# A helical minibinder against glutamyl-tRNA amidotransferase

The binder covers a mostly helical surface of a bacterial glutamyl-tRNA amidotransferase, where charged side chains surround a small hydrophobic patch beside a short loop. All structures and effects described here come from a computational model and, though plausible, are untested.

Target sequence: MSLNEKLSEDLKASMKAKDETKTAVIRQIKTAVMNAEIKLKKEMTDDDIVSVIFSLSKAHNESIESFTKGNRPELAEKEKQELEIIMGYLPKQLTDDELREIVKETITAVNAQSAKEMGKVMGAVMPKVKGRADGTKIGVIVKEFLK

Starting binder, 66 residues: GRSLAEEAEEILVEAYESTGLSADELRALFRAILRYAEREVGDDPEKRFNVEALMARQRRILARLQ

A model of the two together, with the target as the first chain:
């Protein structure tokens, strides 16, 4: 079952169950996927959809932080509830240790020796960790290894 | 009660007046409020009209912080 099919099936189920929060989250996901499809001018693969969902998870985390700092913990909690649903559509996230091992192995595999080769390393790491780790965190870790 | 626009304005004003957030933190809060409002509005044209008025007011508040 493709991720697109799963999203459509879950939308129908959540509407039937009258689960308003999940219905709204799935509609948000489908809208974001449609917008990305238009921008990229291609049919969306499961990997493409995962990238879109991962970006939504980052936006929700940013909102949680901002609402917390703005003394609105009830809104931060609402964002957390939506985030839990969003994360259910992502593959299992990599731990820091797992990510460091992948980066270390990749640097060795491409024989990168300095920060000047950051792009080479990033280009090799990103396909391996698609949807399982934040690109900013990957970049920080790569820089730590290529000092 | 309150409209979505009024609730969002209160969040931003209260944060500006009482929490001591930096301009960057207020911009991040504004982005969070916009994302929240857009999700709550959906495709309802009456709610969208309220969101546009809110966005104009919030832009003016944020401009004062620059």

The binder's second helix makes most of the initial contacts, crossing the target's Ser63 and Phe67. Every swap is in the binder, and each mutant is compared with the parent, the best design up to that point.

## The second helix and the target's loop

The first mutant combines T19Y, A28K and Y36R. Thr19 grazes target Lys69 and Asn71, Ala28 makes a backbone hydrogen bond to target Ser66, and Tyr36 rests on target Leu75 and Lys78. Predicted affinity increases sharply, and this becomes the parent.

Tyr19 now lies against Asn71 and hydrogen-bonds to it, while Lys28 only brushes Ser66. Arg36 forms salt bridges with target Glu79 and Glu82, which plausibly outweigh its closeness to the positive Lys78. Binder Ile33 also gains contact with target Phe67. No single swap can take the credit.

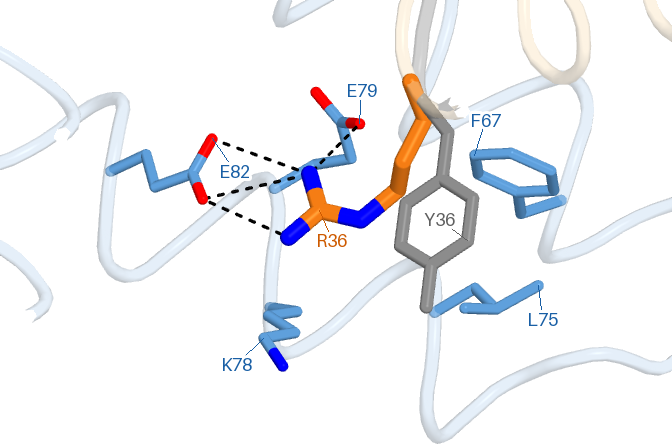
Y36R beside target Lys78, Glu79 and Glu82, with the old side chain gray, the new one orange and target residues blue. Dashes in these pictures mark polar contacts in a single prediction; the text follows the consensus of the predictions, so the two can differ.

E9A and Y19Q change a glutamate with no steady target contact and the tyrosine bonded to target Asn71. The pair is predicted to be neutral. Ala9 stays clear and Gln19 touches Asn71 without the hydrogen bond, suggesting that the bond is dispensable.

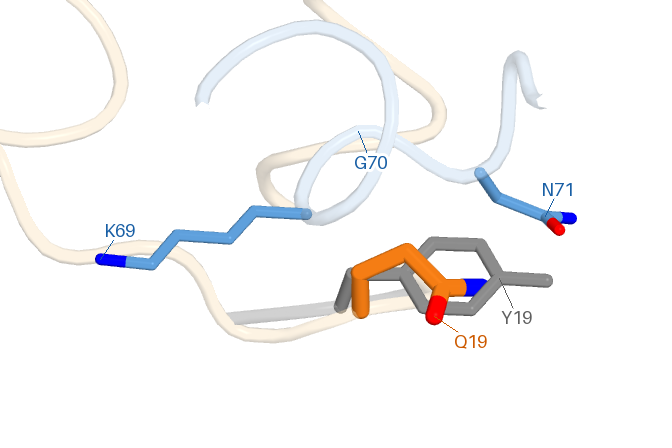
Y19Q beside target Lys69, Gly70 and Asn71.

Y19M replaces the same tyrosine, while R36K alters the arginine bridging target Glu79 and Glu82. This mutant falls far behind in the prediction and cannot be placed reliably. Since glutamine is tolerated at 19, I suspect Lys36, which keeps the charge but lacks arginine's broad hydrogen-bonding group.

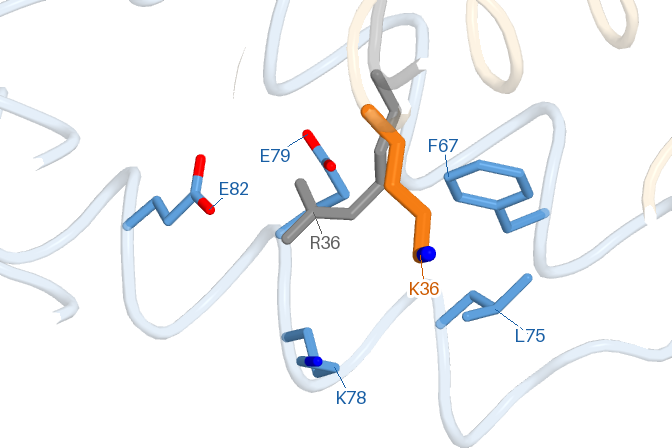
R36K near target Lys78, Glu79 and Glu82.

In I11K, E14Q and E25R, the outgoing Ile11 leans on target Arg72, Glu14 skims target Asn71, and Glu25 pairs with target Lys69. The set is predicted to be strongly deleterious. No dependable binding mode emerges, perhaps because two new positive charges would face positive target residues.

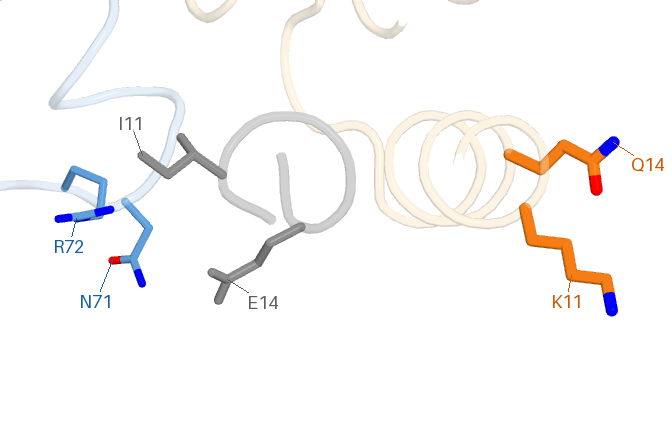
I11K and E14Q laid onto the parent's pose, near target Asn71 and Arg72.

A32L, R35K and R36S alter the middle of the second helix. Ala32 sits against target Ser63 and Phe67, Arg35 touches target Ala59 and pairs with target Glu62, and Arg36 holds its two glutamates. Predicted affinity decreases steeply, and the binder's position becomes uncertain. Leucine may crowd a snug site, and serine cannot form salt bridges.

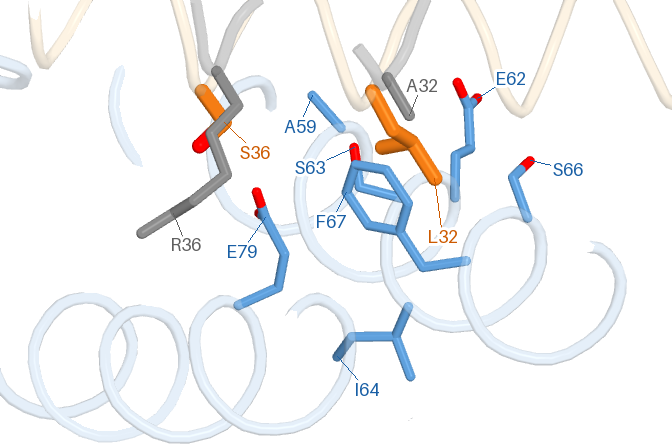
R36S and A32L laid onto the parent's pose, near target Ser63, Phe67 and Glu79.

Next come L4N, E7D and L21M. Leu4 grazes target Leu75, Glu7 pairs with target Arg72, and Leu21, in the binder's loop, rests on target Lys69. Together they are predicted to diminish binding greatly. Asn4 and Asp7 make no steady contact, Met21 touches target Lys69 and Gly70, and binder Glu25 stops packing against Lys69. Several small losses may be adding up.

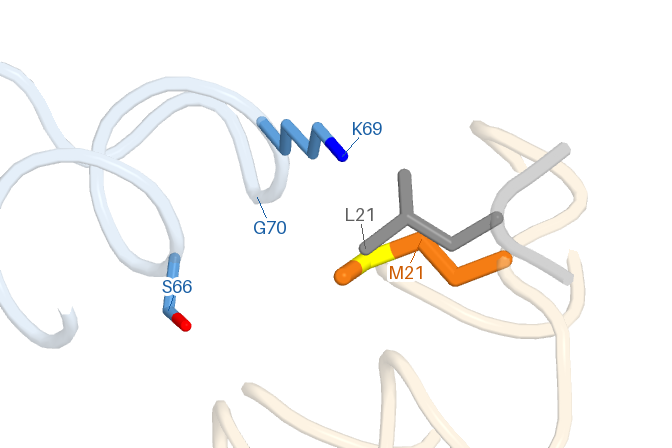
L21M beside target Ser66, Lys69 and Gly70.

R35E and R36M remove the arginines paired with target Glu62, Glu79 and Glu82. The mutant comes out far behind in the prediction. Glu35 only brushes target Ser63 and would tend to repel Glu62. Met36 lies against target Phe67, Leu75, Lys78 and Glu79, but that packing apparently cannot make up for the lost salt bridges.

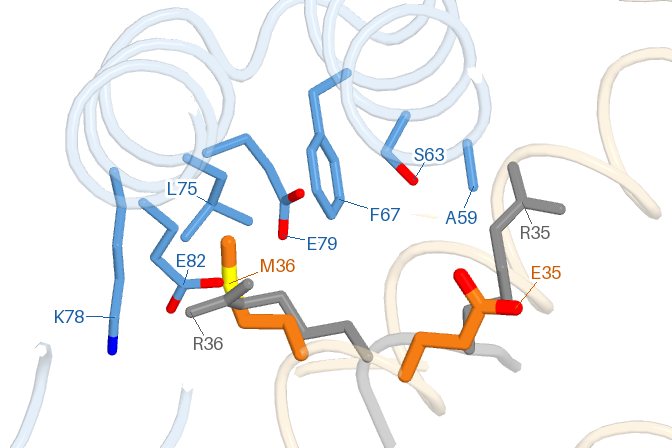
R36M and R35E near target Ser63, Phe67, Leu75 and Glu79.

I11R, E14F and L21F enlarge residues that touch target Arg72, Asn71 and Lys69, respectively. The combination is predicted to be highly deleterious, with no trustworthy placement. Arg11 may repel Arg72, though either new ring could contribute.

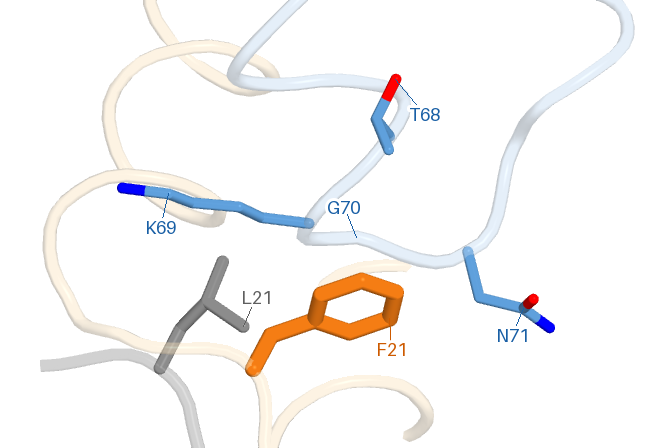
L21F laid onto the parent's pose, beside target Lys69, Gly70 and Asn71.

## The end of the second helix

R39Y replaces an arginine that touches target Gln28 and pairs with target Glu79 and Glu82, and G42I replaces a glycine with no steady contact. The pair is predicted to boost binding and becomes the parent.

Tyr39 settles against target Gln28, Leu56 and His60, Ile42 covers target Arg27, Gln28 and Thr31, and binder Asp43 gains a salt bridge to Arg27. The likely benefit is a larger buried surface. Giving up Arg39 may cost little because Arg36 already engages both glutamates.

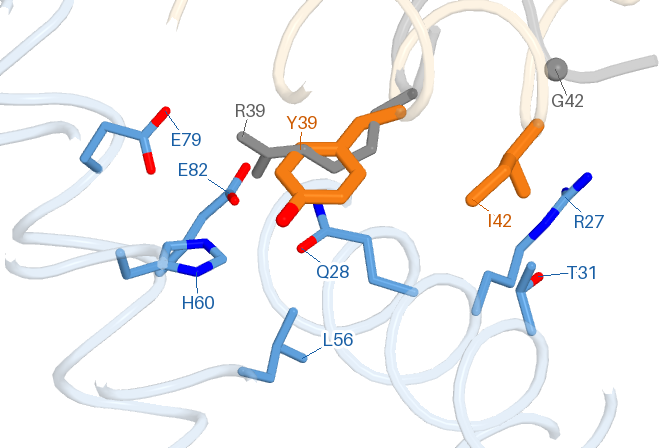
R39Y and G42I among target Arg27, Gln28, Thr31, Leu56 and His60.

## The first helix and the hydrophobic patch

L4I and E14L change residues that only skim target Leu75 and Asn71. Predicted affinity is about the same. Ile4 meets target Phe67 and Leu75, while Leu14 has no steady partner, so these peripheral contacts seem to matter little.

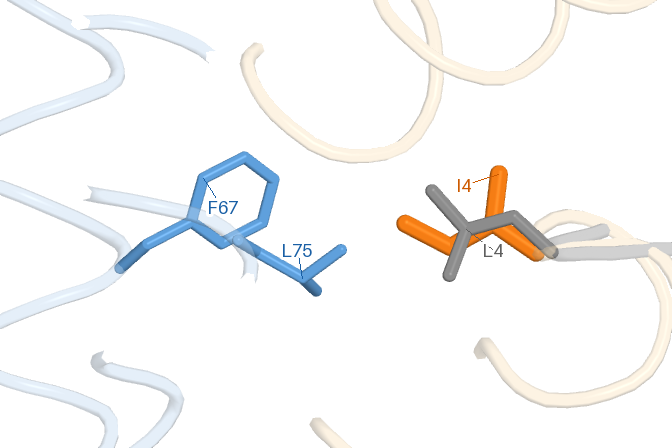
L4I beside target Phe67 and Leu75.

L4A trims that same leucine, and I33L reshapes a side chain lying on target Phe67. The mutant draws level in the prediction. Ala4 loses contact, but Leu33 keeps Phe67 covered, probably because it is similarly sized and nonpolar. Binder Glu7 also loses its salt bridge to target Arg72, which therefore looks optional.

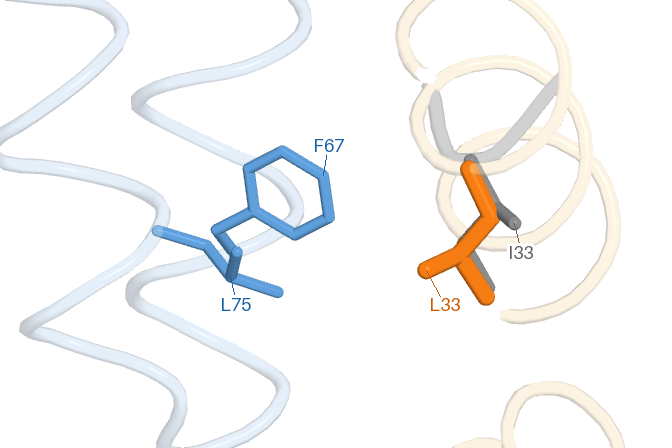
I33L beside target Phe67 and Leu75.

## Along the second helix and its connecting loop

E25D shortens the partner of target Lys69, and L29P replaces a leucine seated on target Ser66 and Phe67. Predicted affinity drops heavily, and the model finds no convincing arrangement. Proline probably disrupts the helix, masking any effect of the shorter acid.

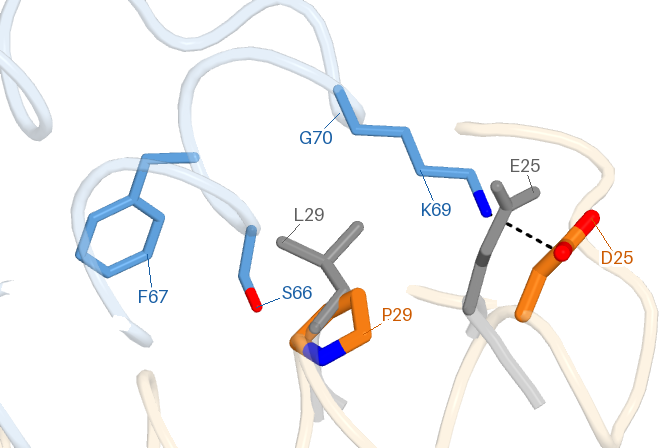
L29P and E25D near target Ser66, Phe67 and Lys69.

K28Y and I42E change a lysine that brushes target Ser66 and the isoleucine covering target Arg27, Gln28 and Thr31. They are predicted to be severely deleterious, leaving the docking unclear. Even beside Arg27, glutamate may be a poor substitute for nonpolar packing, although Tyr28 could also be responsible.

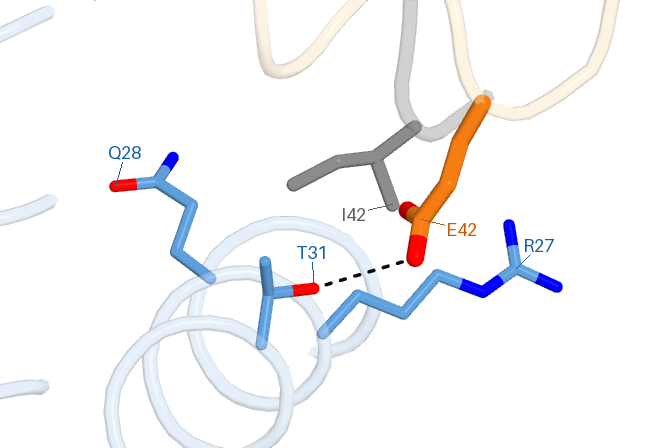
I42E beside target Arg27, Gln28 and Thr31.

I11L and E25S alter the contacts with target Arg72 and Lys69. They come with R35Y, at an arginine that now bonds to the target's Ala59 backbone, Glu62 and Ser63. The mutant trails badly in the prediction and has no reliable pose. Losing two salt bridges and Arg35's hydrogen bonds is a plausible cause.

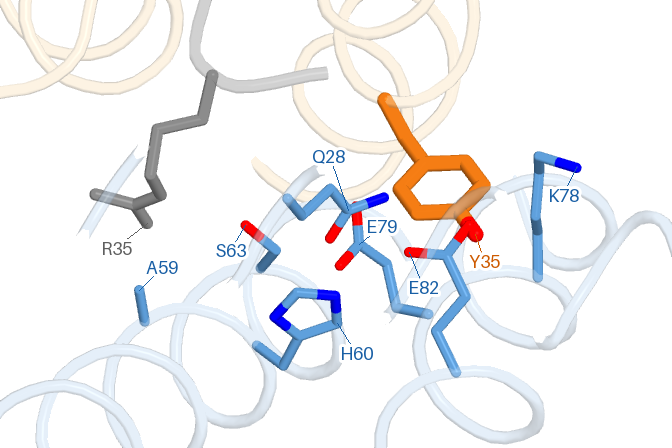
R35Y laid onto the parent's pose, near target Ala59, His60 and Ser63.

Y19P and F30A remove the tyrosine on target Asn71 and a phenylalanine with no steady target contact. The change is predicted to be neutral. Ala30 makes no contact either, and Pro19 only grazes target Lys69, Gly70 and Asn71, further evidence that Tyr19 contributes little.

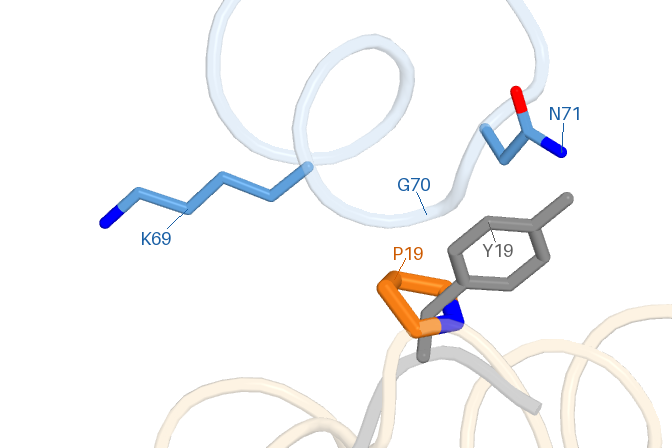
Y19P beside target Lys69, Gly70 and Asn71.

In A15G, L21F and I33V, Ala15 skims target Gly70, Leu21 rests on target Lys69 and Gly70, and Ile33 meets target Phe67. Predicted affinity decreases. Gly15 and Phe21 both lose Gly70, while Val33 retains Phe67. A looser fit against the target's loop, or glycine's weakening of the helix, could explain it.

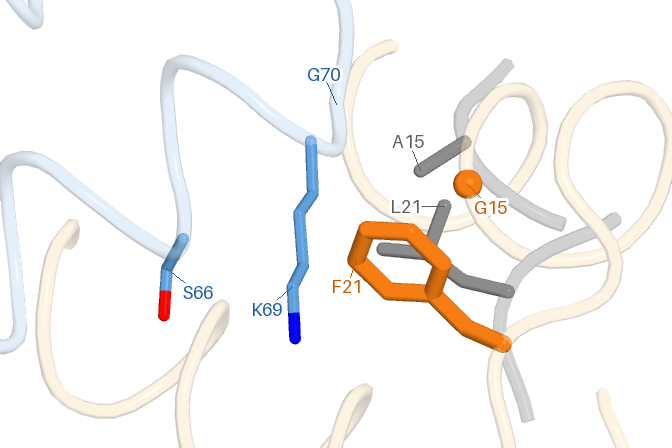
L21F and A15G near target Ser66, Lys69 and Gly70.

A15F enlarges the alanine near target Gly70, and R35I replaces the arginine bonded to target Ala59, Glu62 and Ser63. The pair is predicted to diminish binding sharply, and the placement is doubtful. Isoleucine cannot make those polar bonds, and Phe15 may be too bulky.

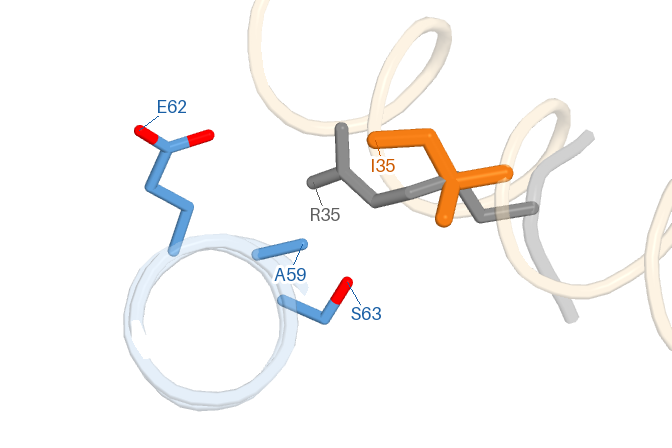
R35I laid onto the parent's pose, beside target Ala59, Glu62 and Ser63.

A32L and R36M revisit the alanine against target Ser63 and Phe67 and the arginine between target Glu79 and Glu82. The mutant lands far behind in the prediction, without a well-defined pose. A Met36 mutant could still be placed earlier, so crowding by Leu32 may compound the lost charge.

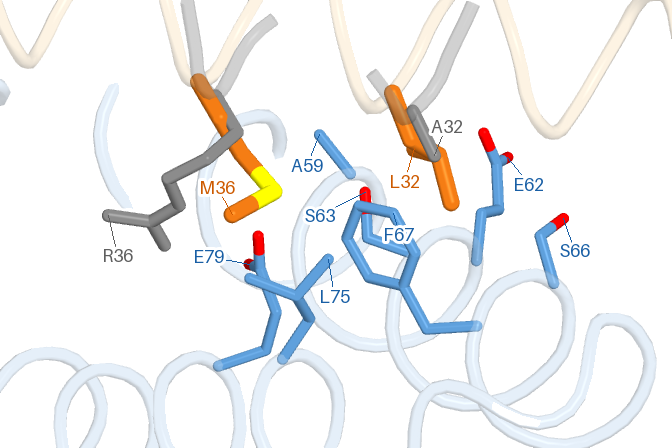
R36M and A32L laid onto the parent's pose, near target Ser63, Phe67 and Glu79.

A32G and R36Q shrink that alanine and neutralize that arginine. Predicted affinity decreases greatly, and the binder shifts. Gly32 makes a backbone hydrogen bond to target Ser63, and Gln36 hydrogen-bonds to target Glu79 and Glu82, but binder Arg35 lets go of target Ala59. Neutral bonds probably substitute poorly for salt bridges, and glycine gives up the packing against Phe67.

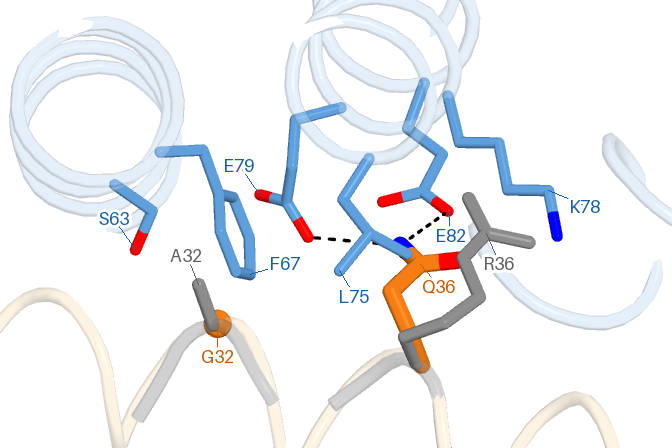
R36Q and A32G near target Ser63, Phe67, Glu79 and Glu82, with the parent laid onto the new pose.

## The whole interface

The best design carries T19Y, A28K, Y36R, R39Y and G42I. It comes out far ahead of the start in the prediction, with a confidently modelled interface.

Final sequence: GRSLAEEAEEILVEAYESYGLSADELRKLFRAILRRAEYEVIDDPEKRFNVEALMARQRRILARLQ

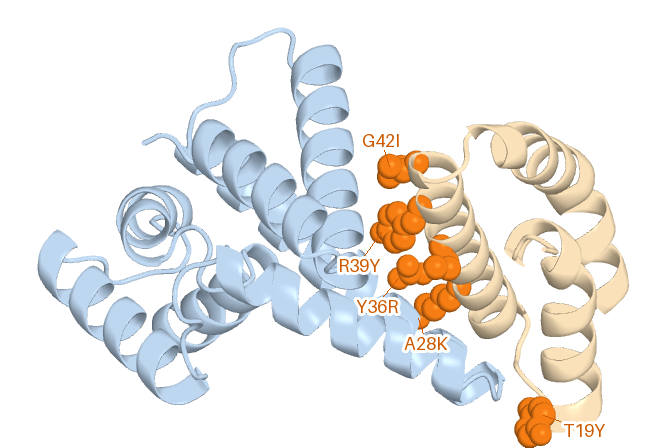
The final complex, with the target pale blue, the binder pale orange and side chains that differ from the start as orange spheres.

The predictions favor a binder anchored by its second helix, with arginine at 35 for the target's Ala59, Glu62 and Ser63, and arginine at 36 for its Glu79 and Glu82. Around target Phe67, they favor a small alanine at 32, leucine at 29, and isoleucine or leucine at 33. Tyrosine at 39 and isoleucine at 42 extend the packing toward target Gln28. Along the target's loop, Ile11, Leu21 and Glu25 are best retained, whereas binder positions 4, 9, 14, 19 and 30 accept some variation.

The predictions disfavor replacing either anchoring arginine, even with lysine, as well as changing the size of residue 32, putting proline at 29 or an acid at 42, and aiming positive charges at target Lys69 and Arg72. Because the swaps always came in groups, each of these single-position preferences remains an inference.